# Substitutions in a minibinder against dynein light chain

The target, dynein light chain from Digenea: MDRSYGRALRSMNDRVNTCIVKCVDMSEEMQQEAIAVSTTALQEYNIEKDIAKYIKKEFDKQYGPPWHCIVGRNYGSYVTHEVNHFIYFYSGQTAILLFRSG

The starting binder: ERRLLEIGPANGTIRLRDEDEEWPVTYRVNFRLSSGTPLTAYAARNPSGTRLAVIVDEDNEVVYDRVFDPDEELQ

Binder strand 3 pairs with the target strand carrying N17 and C19, while strands 4 to 6 cover the target helix spanning E28 to E44. Nothing here is measured: all structures and outcomes are computational predictions.

Each design modifies the working design, the best so far. Substituted positions are always the binder's.

## Design 1

Problem. F31 packs against target C19 and I35. Classify the predicted effect of F to Y at position 31 on affinity: enhancing, neutral or detrimental?

Solution. Strongly detrimental. No reliable pose emerges, perhaps because the added hydroxyl would be buried in a nonpolar patch without a partner.

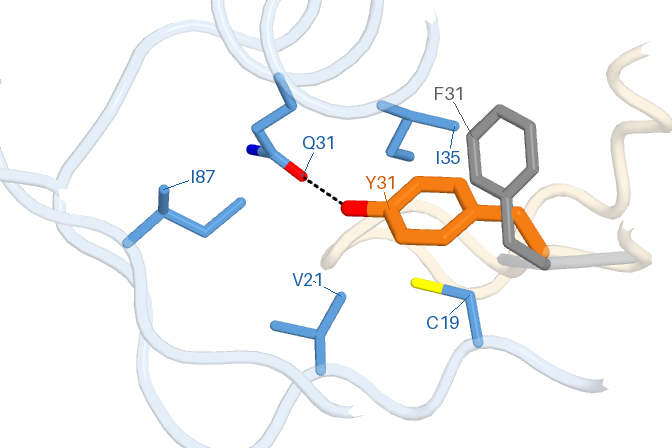
F to Y at position 31 near target C19 and I35, with the old side chain gray, the new orange and target residues blue. Here and below, any dashes link polar atoms that lie close in one sampled model; some don't hold up in repeat predictions, and the text doesn't count them.

## Design 2

Problem. V29 touches target C19 and T39; A43 also touches T39. Do V to T at position 29 and A to K at position 43 favour or disfavour predicted binding?

Solution. They strongly disfavour it, leaving the binder's placement uncertain. Either threonine's polarity or lysine's bulk and charge could disrupt close packing.

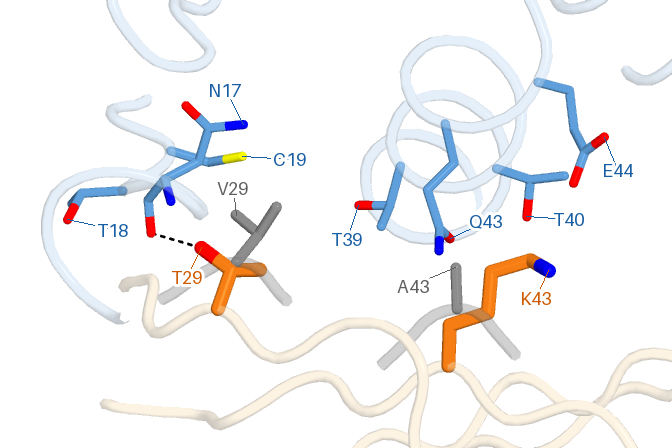
V to T at position 29 and A to K at position 43, near target C19 and T39.

## Design 3

Problem. R28 rests on target V16 and pairs backbones with N17. What happens to predicted binding with R to V at position 28?

Solution. It improves greatly, and this becomes the working design. V28 keeps both contacts and adds a backbone hydrogen bond to target R15. Elsewhere, binder F68 reaches target T40, and binder D71 target Y54. Branched valine favours strand geometry, which may steady the pairing.

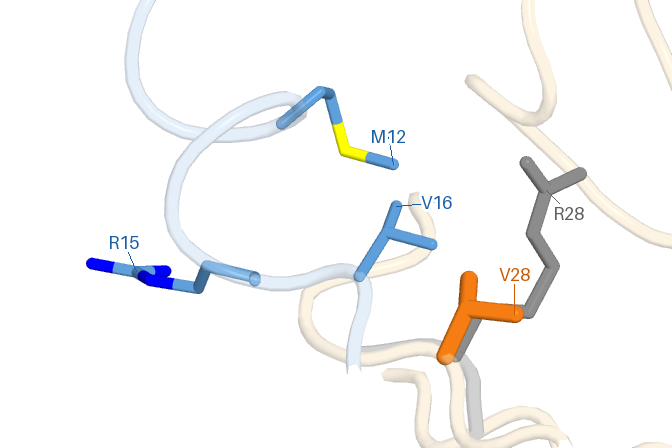
R to V at position 28, near target R15 and V16.

## Design 4

Problem. Loop residue E73 grazes target K53 and K57. Is the variant with E to D at position 73 predicted to be affinity-enhancing, affinity-reducing or neutral?

Solution. Affinity-reducing. The shorter D73 grazes only target K57, though such faint contacts hardly explain the loss.

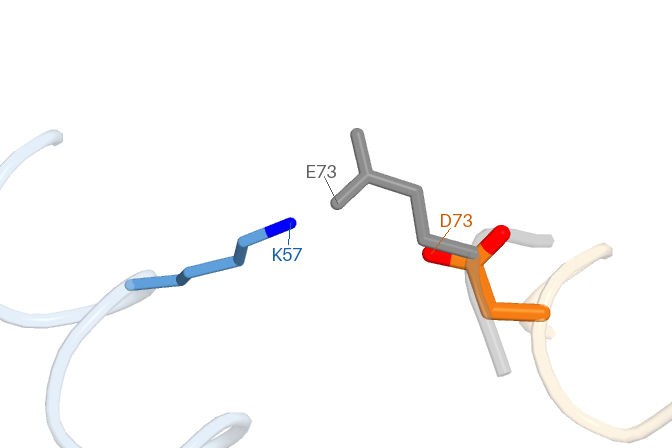
E to D at position 73 near target K57, with the old binder overlaid on the new pose.

## Design 5

Problem. Loop residue P9 brushes target D2. Does P to E at position 9 cost any predicted binding?

Solution. No, binding roughly holds, but the substitution is not kept. E9 only skims target L9 and M12. Binder I7 gains target M12, while binder D71 loses target Y54.

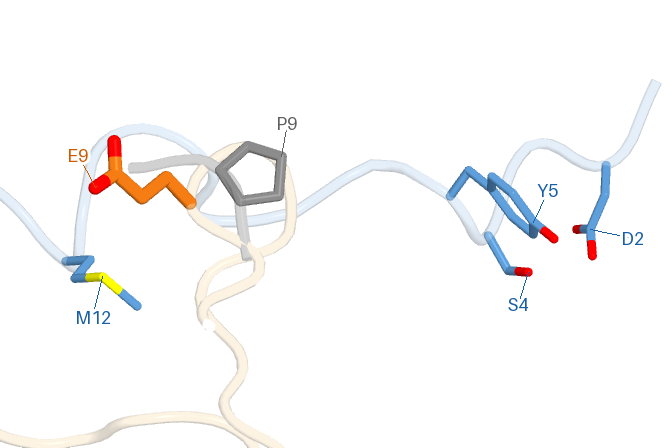
P to E at position 9, near target D2 and M12.

## Design 6

Problem. I55 lies against target Q32, which V63 scarcely reaches. Are I to Q at position 55 and V to L at position 63 enhancing, neutral or detrimental for predicted affinity?

Solution. Strongly detrimental, with no dependable pose. Removing two strand-favouring residues may weaken the binder's sheet, or glutamine may pack poorly.

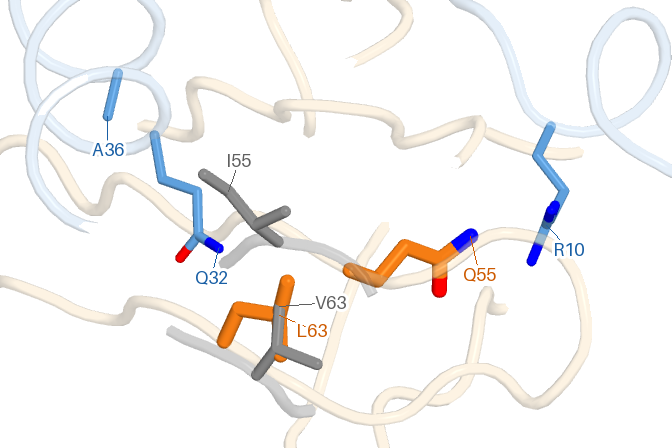
I to Q at position 55 and V to L at position 63, near target Q32.

## Design 7

Problem. A43 contacts target T39, and E73 grazes target K53 and K57. Do A to P at position 43 and E to T at position 73 favour or disfavour predicted binding?

Solution. They disfavour it, despite some new contacts elsewhere. P43 still meets target T39, while T73 has no lasting partner. Proline lacks a backbone NH and may disturb strand 4, but neither substitution is isolated.

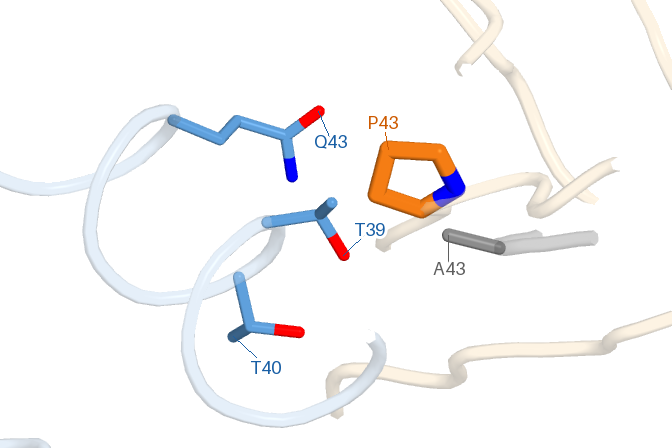
A to P at position 43, near target T39, T40 and Q43.

## Design 8

Problem. A43 sits against target T39. What happens to predicted binding with A to V at position 43?

Solution. It stays about level, so alanine remains. V43 keeps the contact, suggesting room for a small nonpolar group. Binder R45 loses its salt bridge to target E44 without evident net cost.

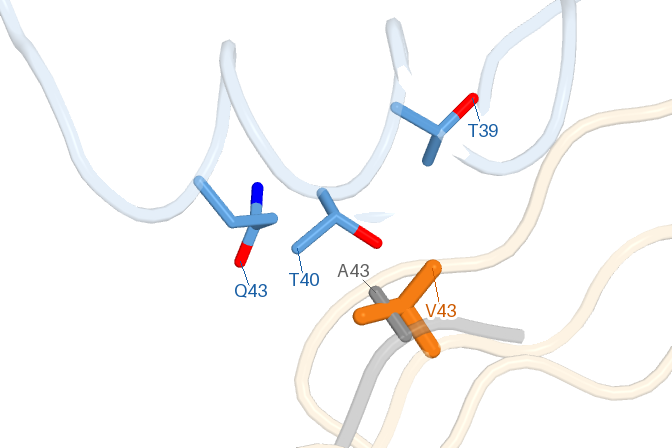
A to V at position 43, near target T39, T40 and Q43.

## Design 9

Problem. D71 contacts target Y54, and E73 skims target K53 and K57. With D to S at position 71 and E to Y at position 73, is the variant predicted to be affinity-enhancing, affinity-reducing or neutral?

Solution. Neutral, and not retained. S71 disengages, Y73 lies against target T40, E44 and Y54, and binder E72 forms a salt bridge with target K61. Gains and losses may cancel.

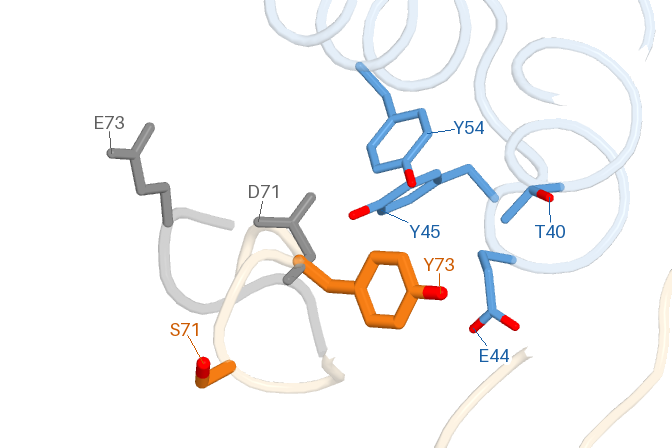
D to S at position 71 and E to Y at position 73 near target E44 and Y54, old binder overlaid on the new pose.

## Design 10

Problem. N30 pairs backbones with target N17 and C19, and R45 forms a salt bridge with target E44. Do N to E at position 30 and R to L at position 45 cost any predicted binding?

Solution. Yes, it weakens. E30 keeps the pairing and touches target V16, but L45 finds no partner, and binder V28 loses its bond to target R15. The missing salt bridge may contribute, although design 8 tolerates that loss.

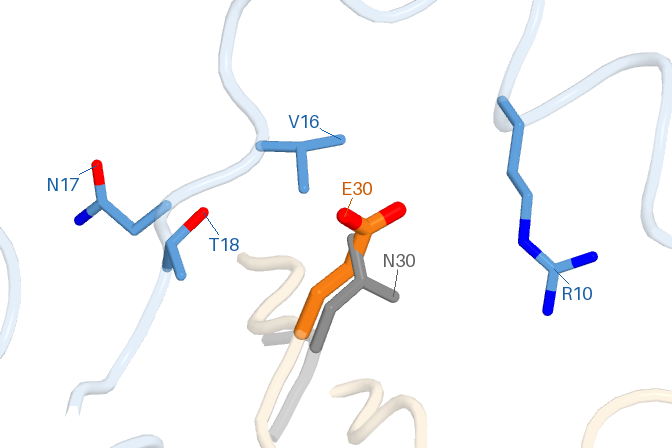
N to E at position 30, near target V16 and N17.

## Design 11

Problem. E73 lightly touches target K53 and K57. Classify the predicted effect of E to Q at position 73 on affinity: enhancing, neutral or detrimental?

Solution. Neutral, so glutamate stays. Q73 brushes target Y45 and K53, and the negative charge appears dispensable.

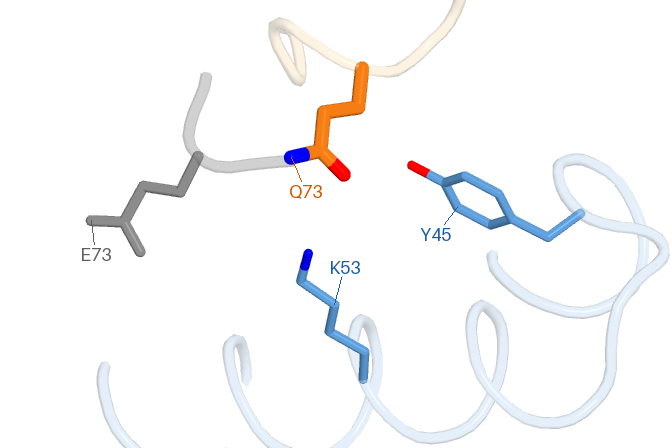
E to Q at position 73 near target Y45 and K53, old binder overlaid on the new pose.

## Design 12

Problem. T26 hydrogen-bonds to target Q43, while A41 scarcely reaches target I35 and T39. Do T to V at position 26 and A to L at position 41 favour or disfavour predicted binding?

Solution. They favour it, and both join the working design. V26 gives up the hydrogen bond, while L41 settles against target I35 and A36. Leucine plausibly fills a hydrophobic gap beside the helix, though valine may contribute too.

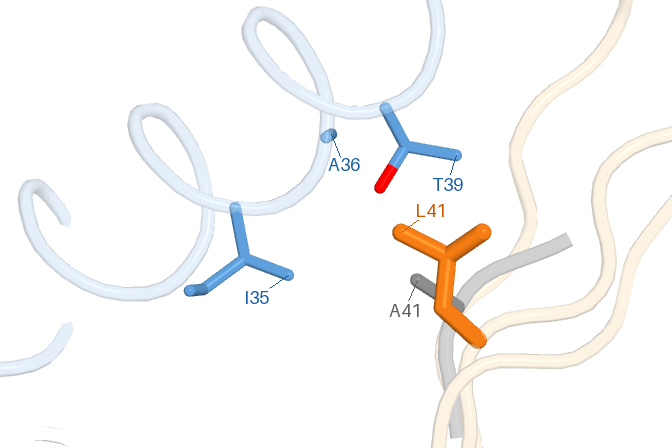
A to L at position 41, near target I35, A36 and T39.

## Design 13

Problem. R66 forms salt bridges with target E33 and E58, near like-charged K61; F68 covers target V37 and T40. What happens to predicted binding with R to N at position 66 and F to N at position 68?

Solution. It deteriorates sharply. Neither asparagine holds a contact, probably because each is too short and supplies neither charge nor aromatic surface.

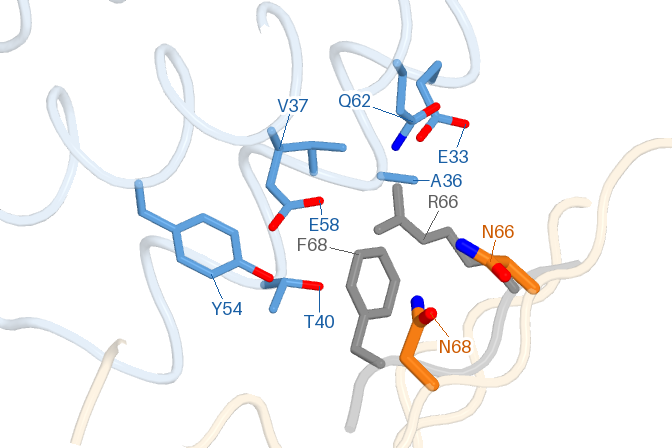
R to N at position 66 and F to N at position 68, near target E33, V37 and E58.

## Design 14

Problem. P9 now has no stable contact, and Y27 leans on target R15. With P to E at position 9 and Y to E at position 27, is the variant predicted to be affinity-enhancing, affinity-reducing or neutral?

Solution. Strongly affinity-reducing. The binder shifts, and neither glutamate engages the target. Since design 5 tolerates E9, suspicion falls on position 27.

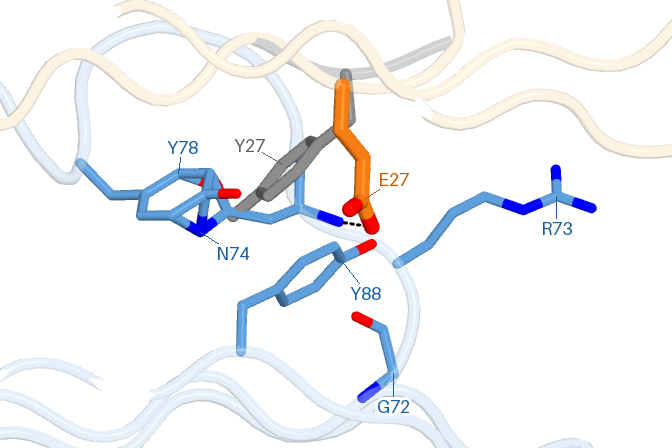
Y to E at position 27 with target R73, Y78 and Y88, old binder overlaid on the new pose.

## Design 15

Problem. P9 lacks a steady partner, and N30 pairs with target N17 and C19. Do P to E at position 9 and N to E at position 30 cost any predicted binding?

Solution. No, it holds, though neither is kept. E30 touches target V16 and preserves the pairing, which uses only backbone atoms. This hints that L45 causes the loss in design 10, although the working design differs.

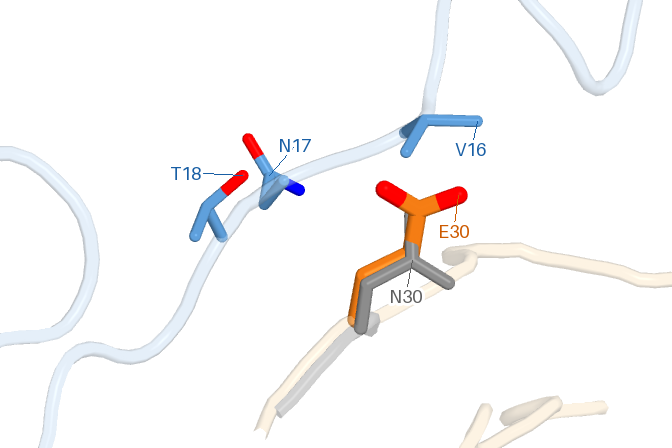
N to E at position 30, near target V16, N17 and T18.

## Design 16

Problem. L41 contacts target I35 and A36, and L74 contacts target Y45 and Y54. Are L to R at position 41 and L to A at position 74 enhancing, neutral or detrimental for predicted affinity?

Solution. Strongly detrimental, with no convincing pose. Arginine probably forces charge into a nonpolar patch, while alanine may fall short of the tyrosines.

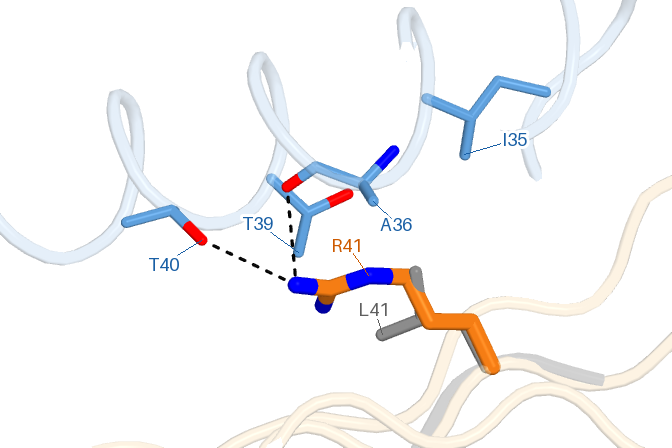
L to R at position 41, near target I35 and A36.

## Design 17

Problem. F31 covers target C19 and I35, while A43 now grazes target T39 and Q43. Do F to V at position 31 and A to T at position 43 favour or disfavour predicted binding?

Solution. They strongly disfavour it. T43 meets target T39 and hydrogen-bonds to Q43, but V31 loses target C19, and binder L33 and S35 also shed contacts. The missing ring is a plausible, unproven cause.

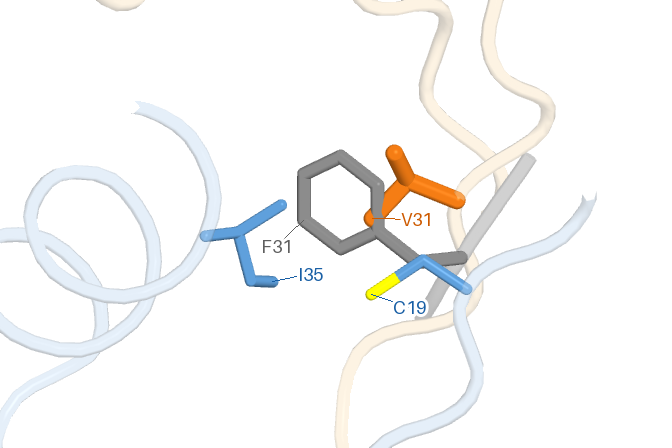
F to V at position 31, near target C19 and I35.

## Design 18

Problem. R66 bridges target E33 and E58. What happens to predicted binding with R to W at position 66?

Solution. It deteriorates sharply. W66 lies against target V37, T40 and E58, but binder Y64 loses its hydrogen bond to target E33, and binder F68 loses target V37. Bulk apparently cannot replace the salt bridges.

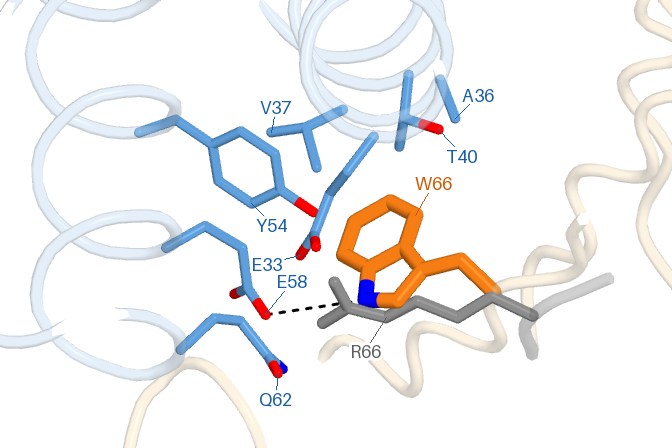
R to W at position 66, near target E33, V37 and E58.

## Design 19

Problem. Y27 rests against target R15. Is the variant with Y to E at position 27 predicted to be affinity-enhancing, affinity-reducing or neutral?

Solution. Strongly affinity-reducing. The binder moves, and E27 only brushes target R15. Opposite charge seems a poor replacement for the ring's packing, and this substitution alone could account for design 14.

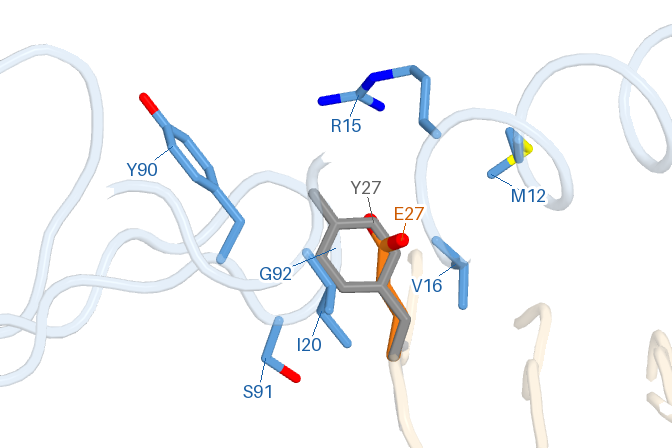
Y to E at position 27 near target M12 and R15, old binder overlaid on the new pose.

## What the target wants

Design 12 is the best overall, with predicted binding far better than the start. It carries R to V at position 28, T to V at position 26 and A to L at position 41.

Its sequence: ERRLLEIGPANGTIRLRDEDEEWPVVYVVNFRLSSGTPLTLYAARNPSGTRLAVIVDEDNEVVYDRVFDPDEELQ

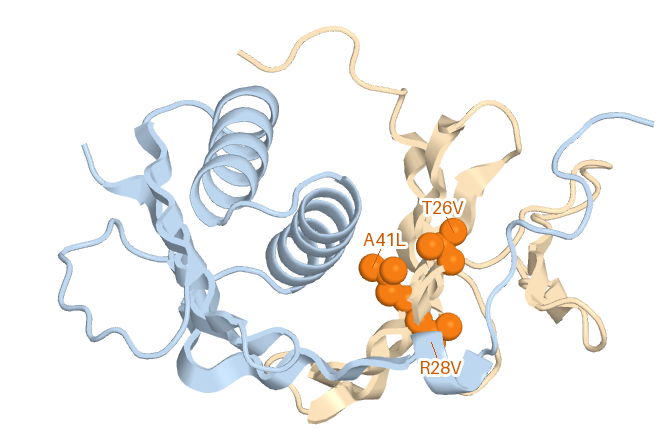
The final complex, with the target pale blue, the binder pale orange and substituted side chains as orange spheres.

The predictions favour a binder strand paired with target R15 to C19, with valine at position 28, tyrosine at 27 and phenylalanine at 31. Against the target helix, they favour nonpolar side chains at binder positions 41, 55 and 68, though these are tested only in paired substitutions. Arginine at position 66 suits target E33 and E58.

Binder positions 9, 30 and 71 appear tolerant, position 73 accepts glutamine but fares worse with aspartate, and position 43 accepts alanine or valine. The predictions argue against a hydroxyl on the ring at 31, glutamate at 27, loss of the charge at 66 and, less certainly, polar or charged replacements within the hydrophobic face.